Interviewer: The target is an adenylyltransferase/cytidyltransferase family protein from Bacteroidota, possibly one domain of it: MIRGFACGVFDFYHPGHVLMLQECAANCDHLTVAINTADNFDEKINPGKRKPVFSAEERKMIISSIKYVDEVKFYTSEDELTDLMKKGSFDIRFLGDDYRGKPITAGEAIPKIHYLDRSHGYSTTAILTKVAERLKNI

The starting design is an 80-residue minibinder: SEEEELDELIDEIEEEAMEVVKKYGGDEEKLREELLSLYIKYVDEVGDDFFKTNVVNAVFYIFFENEETIVEKYKALVNN

What is the site like?

Designer: The target offers largely hydrophobic patches around F12 to L19, V53 to I62, and Y122 to I138, with charges at E58, K67, K130 and R134. Everything said here about binding, structures and outcomes alike, is computed rather than measured.

Interviewer: Each step mutates the current lead, initially the starting design. What does D48->L do, in a binder loop?

Designer: The starting design has no reliable placement on the target, so the aspartate's contacts are unknown. Predicted affinity falls. The leucine variant cannot be placed reliably either, so contacts offer no explanation.

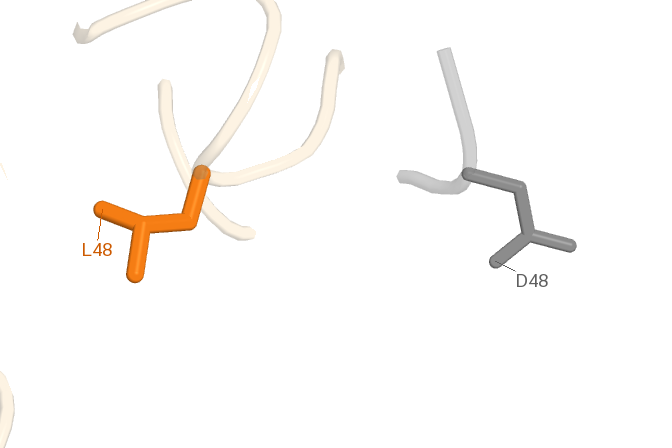
D48->L, with the old binder overlaid on the new pose, has the old side chain in gray and the new in orange; target residues, blue in close-ups, are too distant to draw. Only one of the repeated predictions is pictured each time, with dashes for its possible hydrogen bonds; a bond that most other predictions lack is treated as absent in the text.

Interviewer: And N54->P, in the binder's helix 3?

Designer: The asparagine's partners are likewise unknown. This variant comes out behind in the prediction, and its position stays uncertain. Proline lacks a backbone amide hydrogen and may disrupt the helix here.

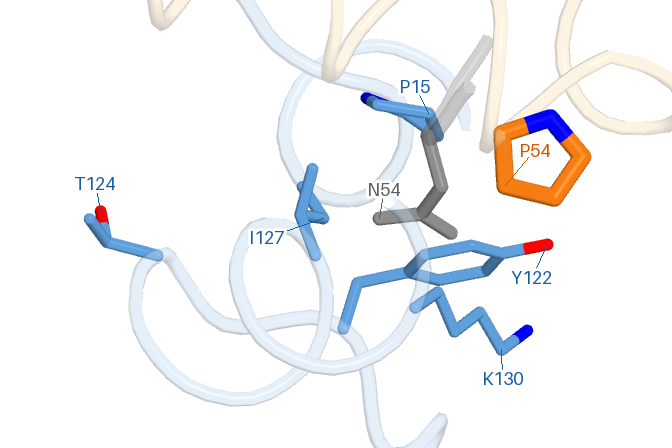
N54->P is shown with target P15, Y122, T124, I127 and K130.

Interviewer: What about R32->V, in helix 2?

Designer: I cannot assign the arginine any contacts in the current lead. The mutation is predicted to weaken binding. The pose remains doubtful, though valine's branched side chain may suit a helix less well.

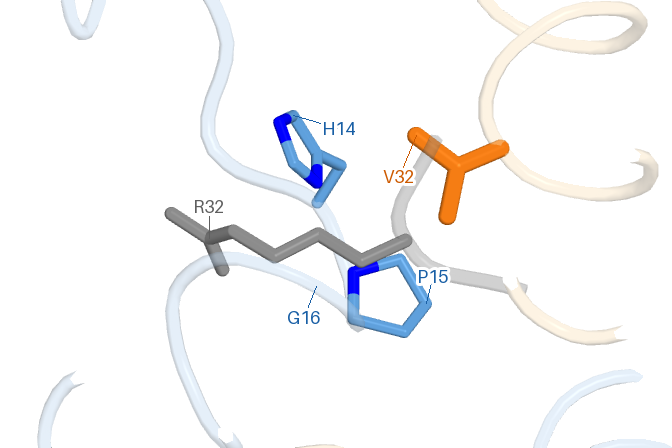
R32->V appears with target H14, P15 and G16, the old binder overlaid on the new pose.

Interviewer: How does F64->K fare, in helix 3?

Designer: An aromatic ring with unknown partners gives way to a charge, and the variant is inferior by the score. Without a trustworthy pose, the cause is unclear.

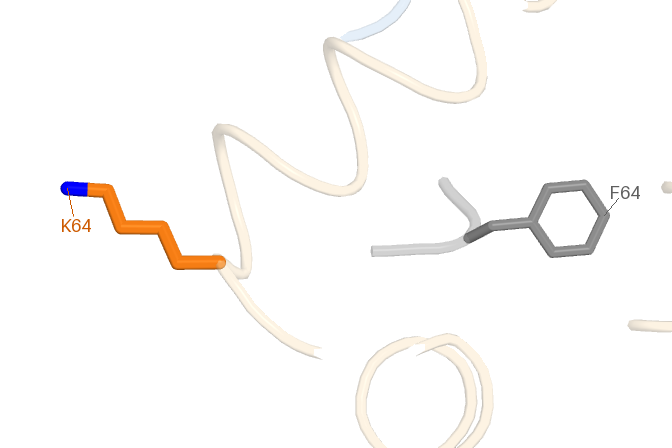
F64->K is shown with the old binder overlaid on the new pose and no target residue within drawing range.

Interviewer: And F50->E, near the start of helix 3?

Designer: This ring's contacts are also undefined. Predicted affinity is about unchanged, and the starting design stays the current lead. Glutamate leaves the placement unresolved.

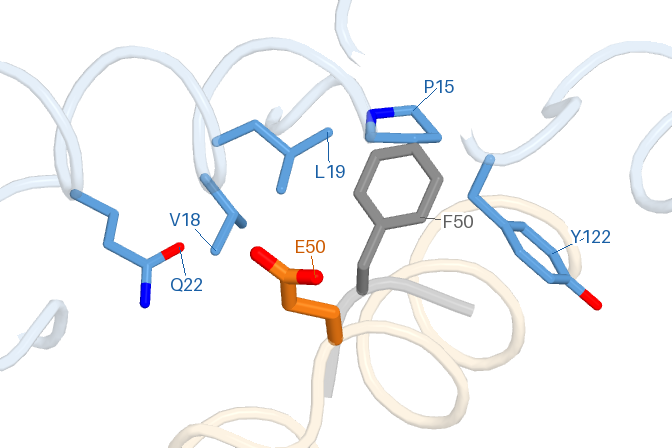
F50->E is shown with target P15, V18, L19, Q22 and Y122.

Interviewer: What happens with K73->R, farther along that helix?

Designer: The lysine has no assignable partner. The variant comes out about level in the prediction and is not kept. Its pose is uncertain, but the shared positive charge may make the two residues interchangeable.

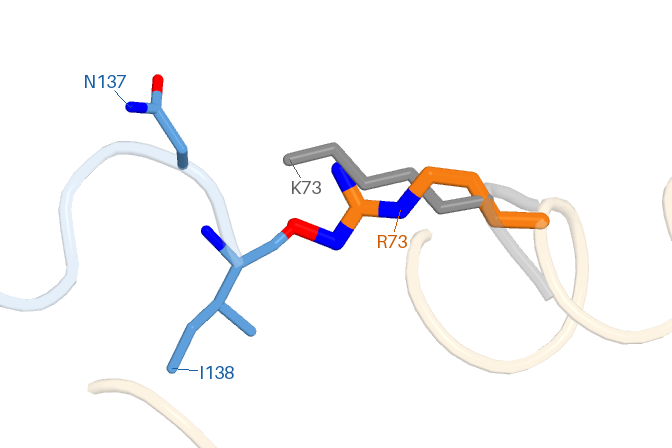
K73->R appears with target N137 and I138.

Interviewer: And N57->K, also in helix 3?

Designer: What the asparagine touches is unknown at this stage. Predicted affinity falls with the longer, charged lysine, and there are no dependable contacts to explain why.

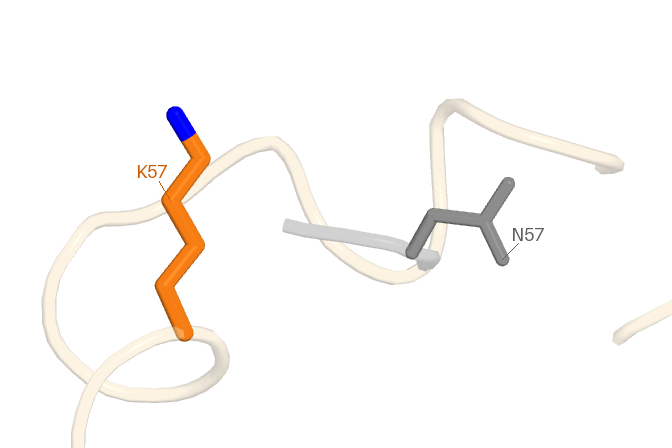
N57->K is shown with the old binder overlaid on the new pose and no target residue near enough to draw.

Interviewer: What does the charge reversal K73->E do?

Designer: Replacing that same lysine, its partners still unknown, is predicted to weaken binding. Since arginine is tolerated, the position may prefer a positive charge, although no reliable pose supports that inference.

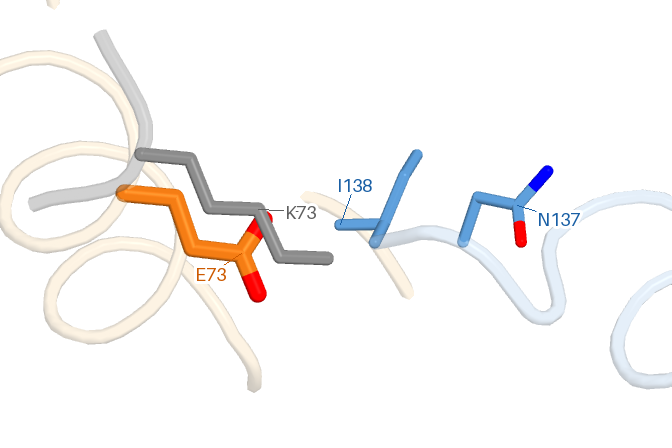
K73->E appears with target N137 and I138.

Interviewer: How about F50->P?

Designer: Again the phenylalanine has no defined contacts. Predicted affinity rises sharply, and this variant becomes the current lead. The binder now has a well-defined placement, with its P50 nestled against target P15, V18, L19 and Y122. Proline often suits a helix's first turn, and its compact nonpolar ring may fit this patch better than bulky phenylalanine or charged glutamate.

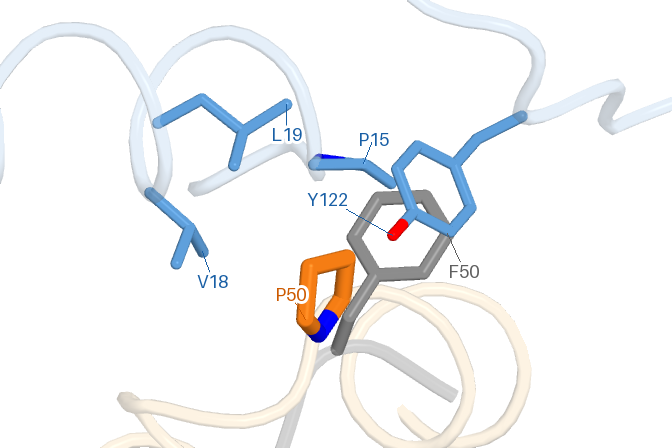
F50->P is shown with target P15, V18, L19 and Y122.

Interviewer: With P50 carried forward, what does D7->Q do?

Designer: Binder D7, in helix 1, forms salt bridges with target K130 and R134. The variant is inferior by the score. Glutamine only grazes target R134, and the lost charge pairing is the likely cost.

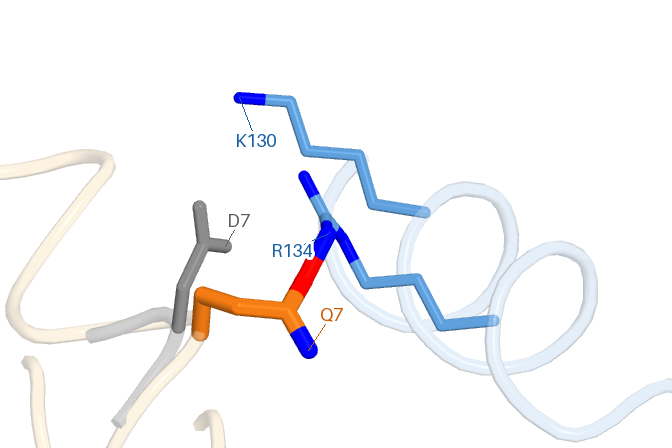
D7->Q appears with target K130 and R134.

Interviewer: And V59->A, in helix 3?

Designer: The valine rests against target V131. Predicted affinity falls. Alanine just brushes target V131 and L135, and binder N57 loses its hydrogen bond to the backbone of target Y13. The smaller side chain probably seats the helix less snugly.

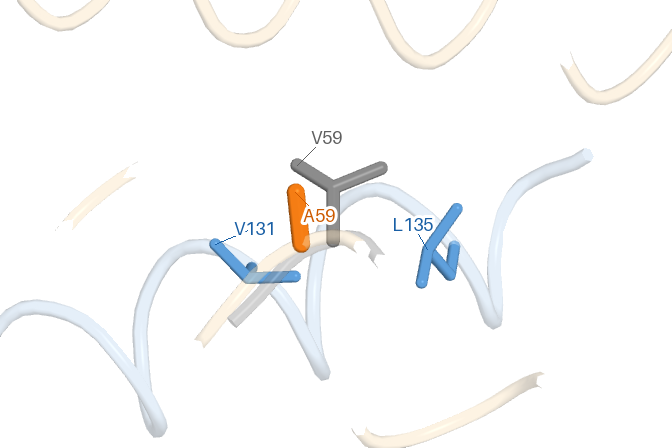
V59->A is shown with target V131 and L135.

Interviewer: What comes of F64->H?

Designer: In the current lead, the phenylalanine lies against target V53 and F54. The variant comes out far behind in the prediction. Histidine retains only V53, although binder F51 and K73 gain contacts with target I127 and I138, respectively. Together with the lysine result, this suggests the position needs a large hydrophobic side chain.

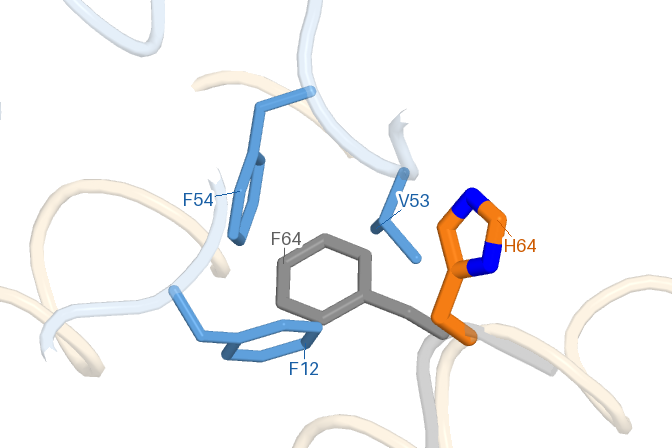
F64->H appears with target F12, V53 and F54.

Interviewer: And F60->Q, a turn earlier?

Designer: That phenylalanine makes only glancing contact with target F12. The mutation is predicted to weaken binding greatly. Glutamine meets target F54, and binder I62 gains target V131. However, binder M18 loses target I138, while binder Y39 loses both its packing with target F12 and its hydrogen bond to the target's Y13 backbone. The ring may therefore hold neighboring binder residues in place.

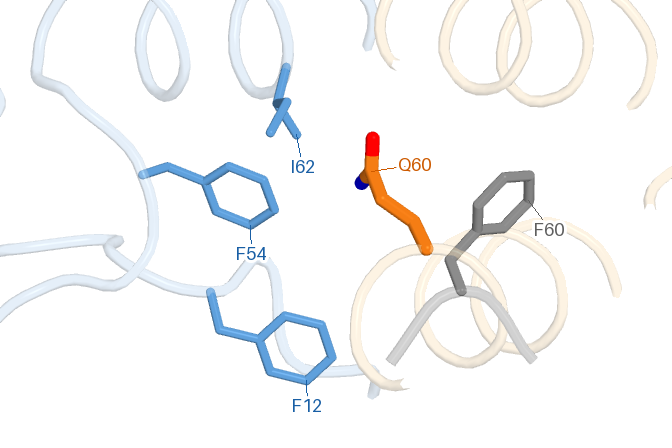
F60->Q is shown with target F12, F54 and I62.

Interviewer: What about D7->L?

Designer: This replaces the aspartate paired with target K130 and R134, and predicted affinity falls. Leucine leans on target R134 but cannot form salt bridges, and binder M18 loses touch with target I138. Neither a polar nor a hydrophobic neutral residue matches aspartate, which points to the negative charge.

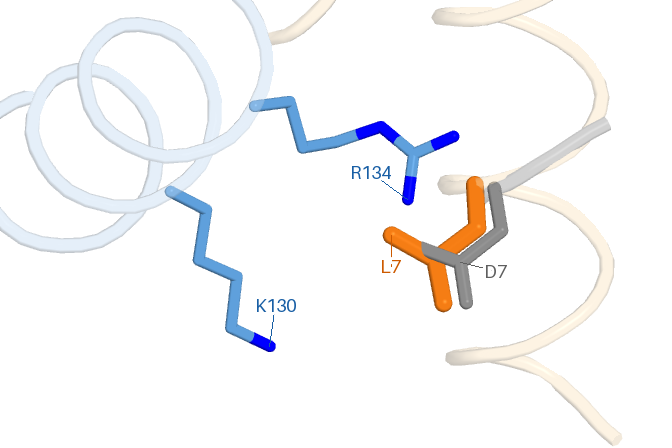
D7->L appears with target K130 and R134.

Interviewer: How does L36->N do, in helix 2?

Designer: The leucine sits among target F54, E58, M61 and I62. By the score, the variant is far inferior, and it can no longer be placed with confidence. A polar amide is probably costly to bury in this mostly oily patch.

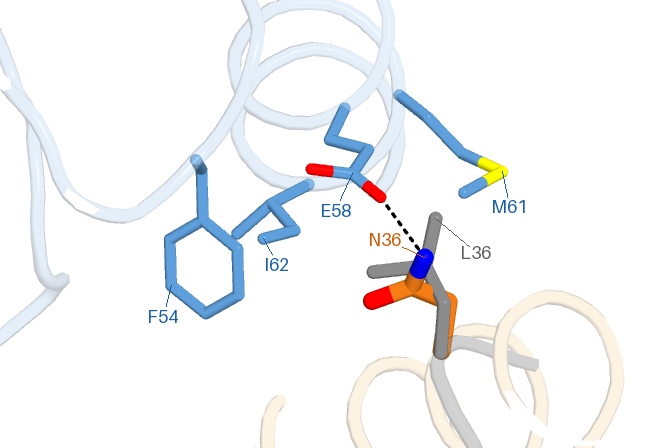
L36->N is shown with target F54, E58, M61 and I62.

Interviewer: And I40->F, one turn along?

Designer: The isoleucine presses against target M61 and I62. Predicted affinity falls steeply, and the pose becomes uncertain. Phenylalanine is also hydrophobic, so its larger, rigid shape is the likely problem.

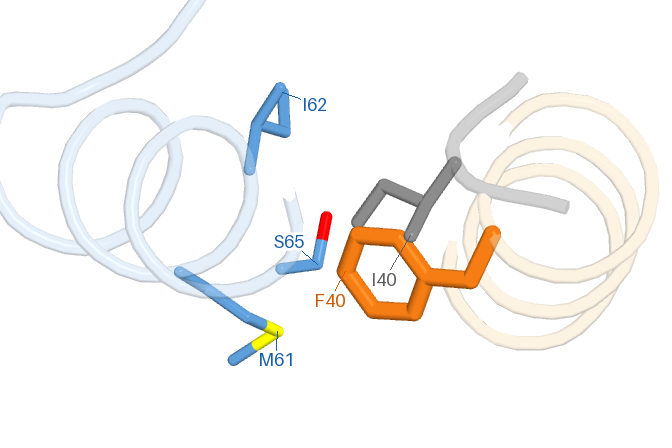
I40->F appears with target M61, I62 and S65.

Interviewer: What does D44->K do, in the same helix?

Designer: The aspartate only skims target S65. The mutation is predicted to strengthen binding and joins the current lead. Lysine makes fuller contact with that serine, perhaps through its longer reach. It forms no modelled salt bridge with the target, so the role of charge is unclear.

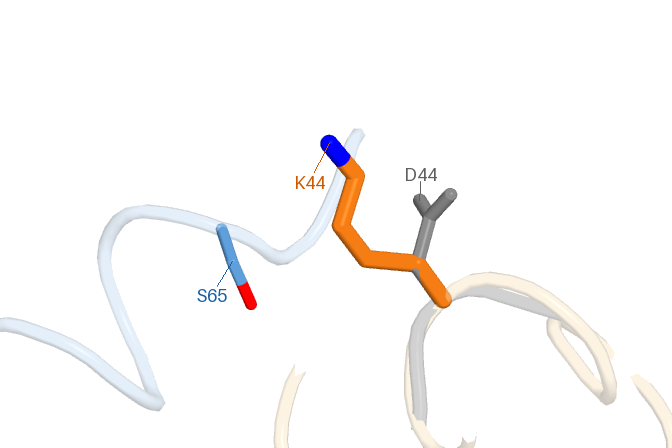
D44->K is shown with target S65.

Interviewer: Which design ranks highest overall?

Designer: The one carrying F50->P and D44->K comes out far ahead of the start in the prediction, with a confidently modelled interface. Its sequence is: SEEEELDELIDEIEEEAMEVVKKYGGDEEKLREELLSLYIKYVKEVGDDPFKTNVVNAVFYIFFENEETIVEKYKALVNN

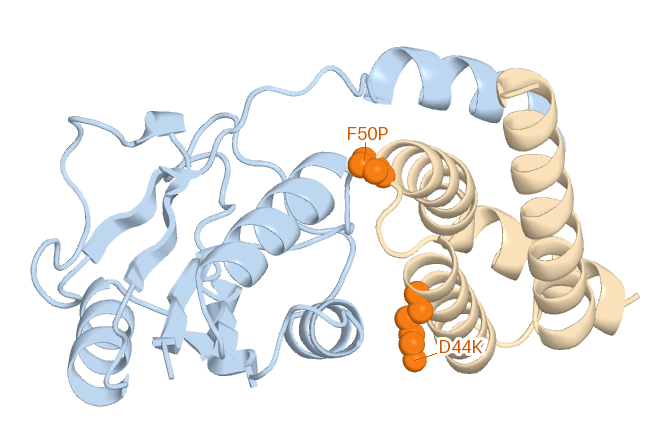
The whole final complex has the target in pale blue and the binder in pale orange, with the side chains from F50->P and D44->K as orange spheres.

Interviewer: What does this target want from a binder?

Designer: The predictions favor closely fitted hydrophobic side chains. On the binder, that means proline at 50 against target P15, V18, L19 and Y122, leucine at 36 and isoleucine at 40 against target M61 and I62, valine at 59 against target V131, and phenylalanine at 64 against target V53 and F54. They also favor phenylalanine at 60, probably as internal support, aspartate at 7 facing target K130 and R134, and lysine at 44 beside target S65.

The final model adds polar links. Binder R32 pairs with target E58 and binder D48 with target K67, while binder N54 and N57 hydrogen-bond to the target backbone at S123 and Y13, respectively. Mutations at these binder positions come out behind, though in designs with uncertain poses, so the importance of those links is an inference.

The predictions disfavor polar replacements at binder positions 36, 60 and 64, a bulky ring at 40, a smaller side chain at 59, a neutral residue at 7, and proline at 54.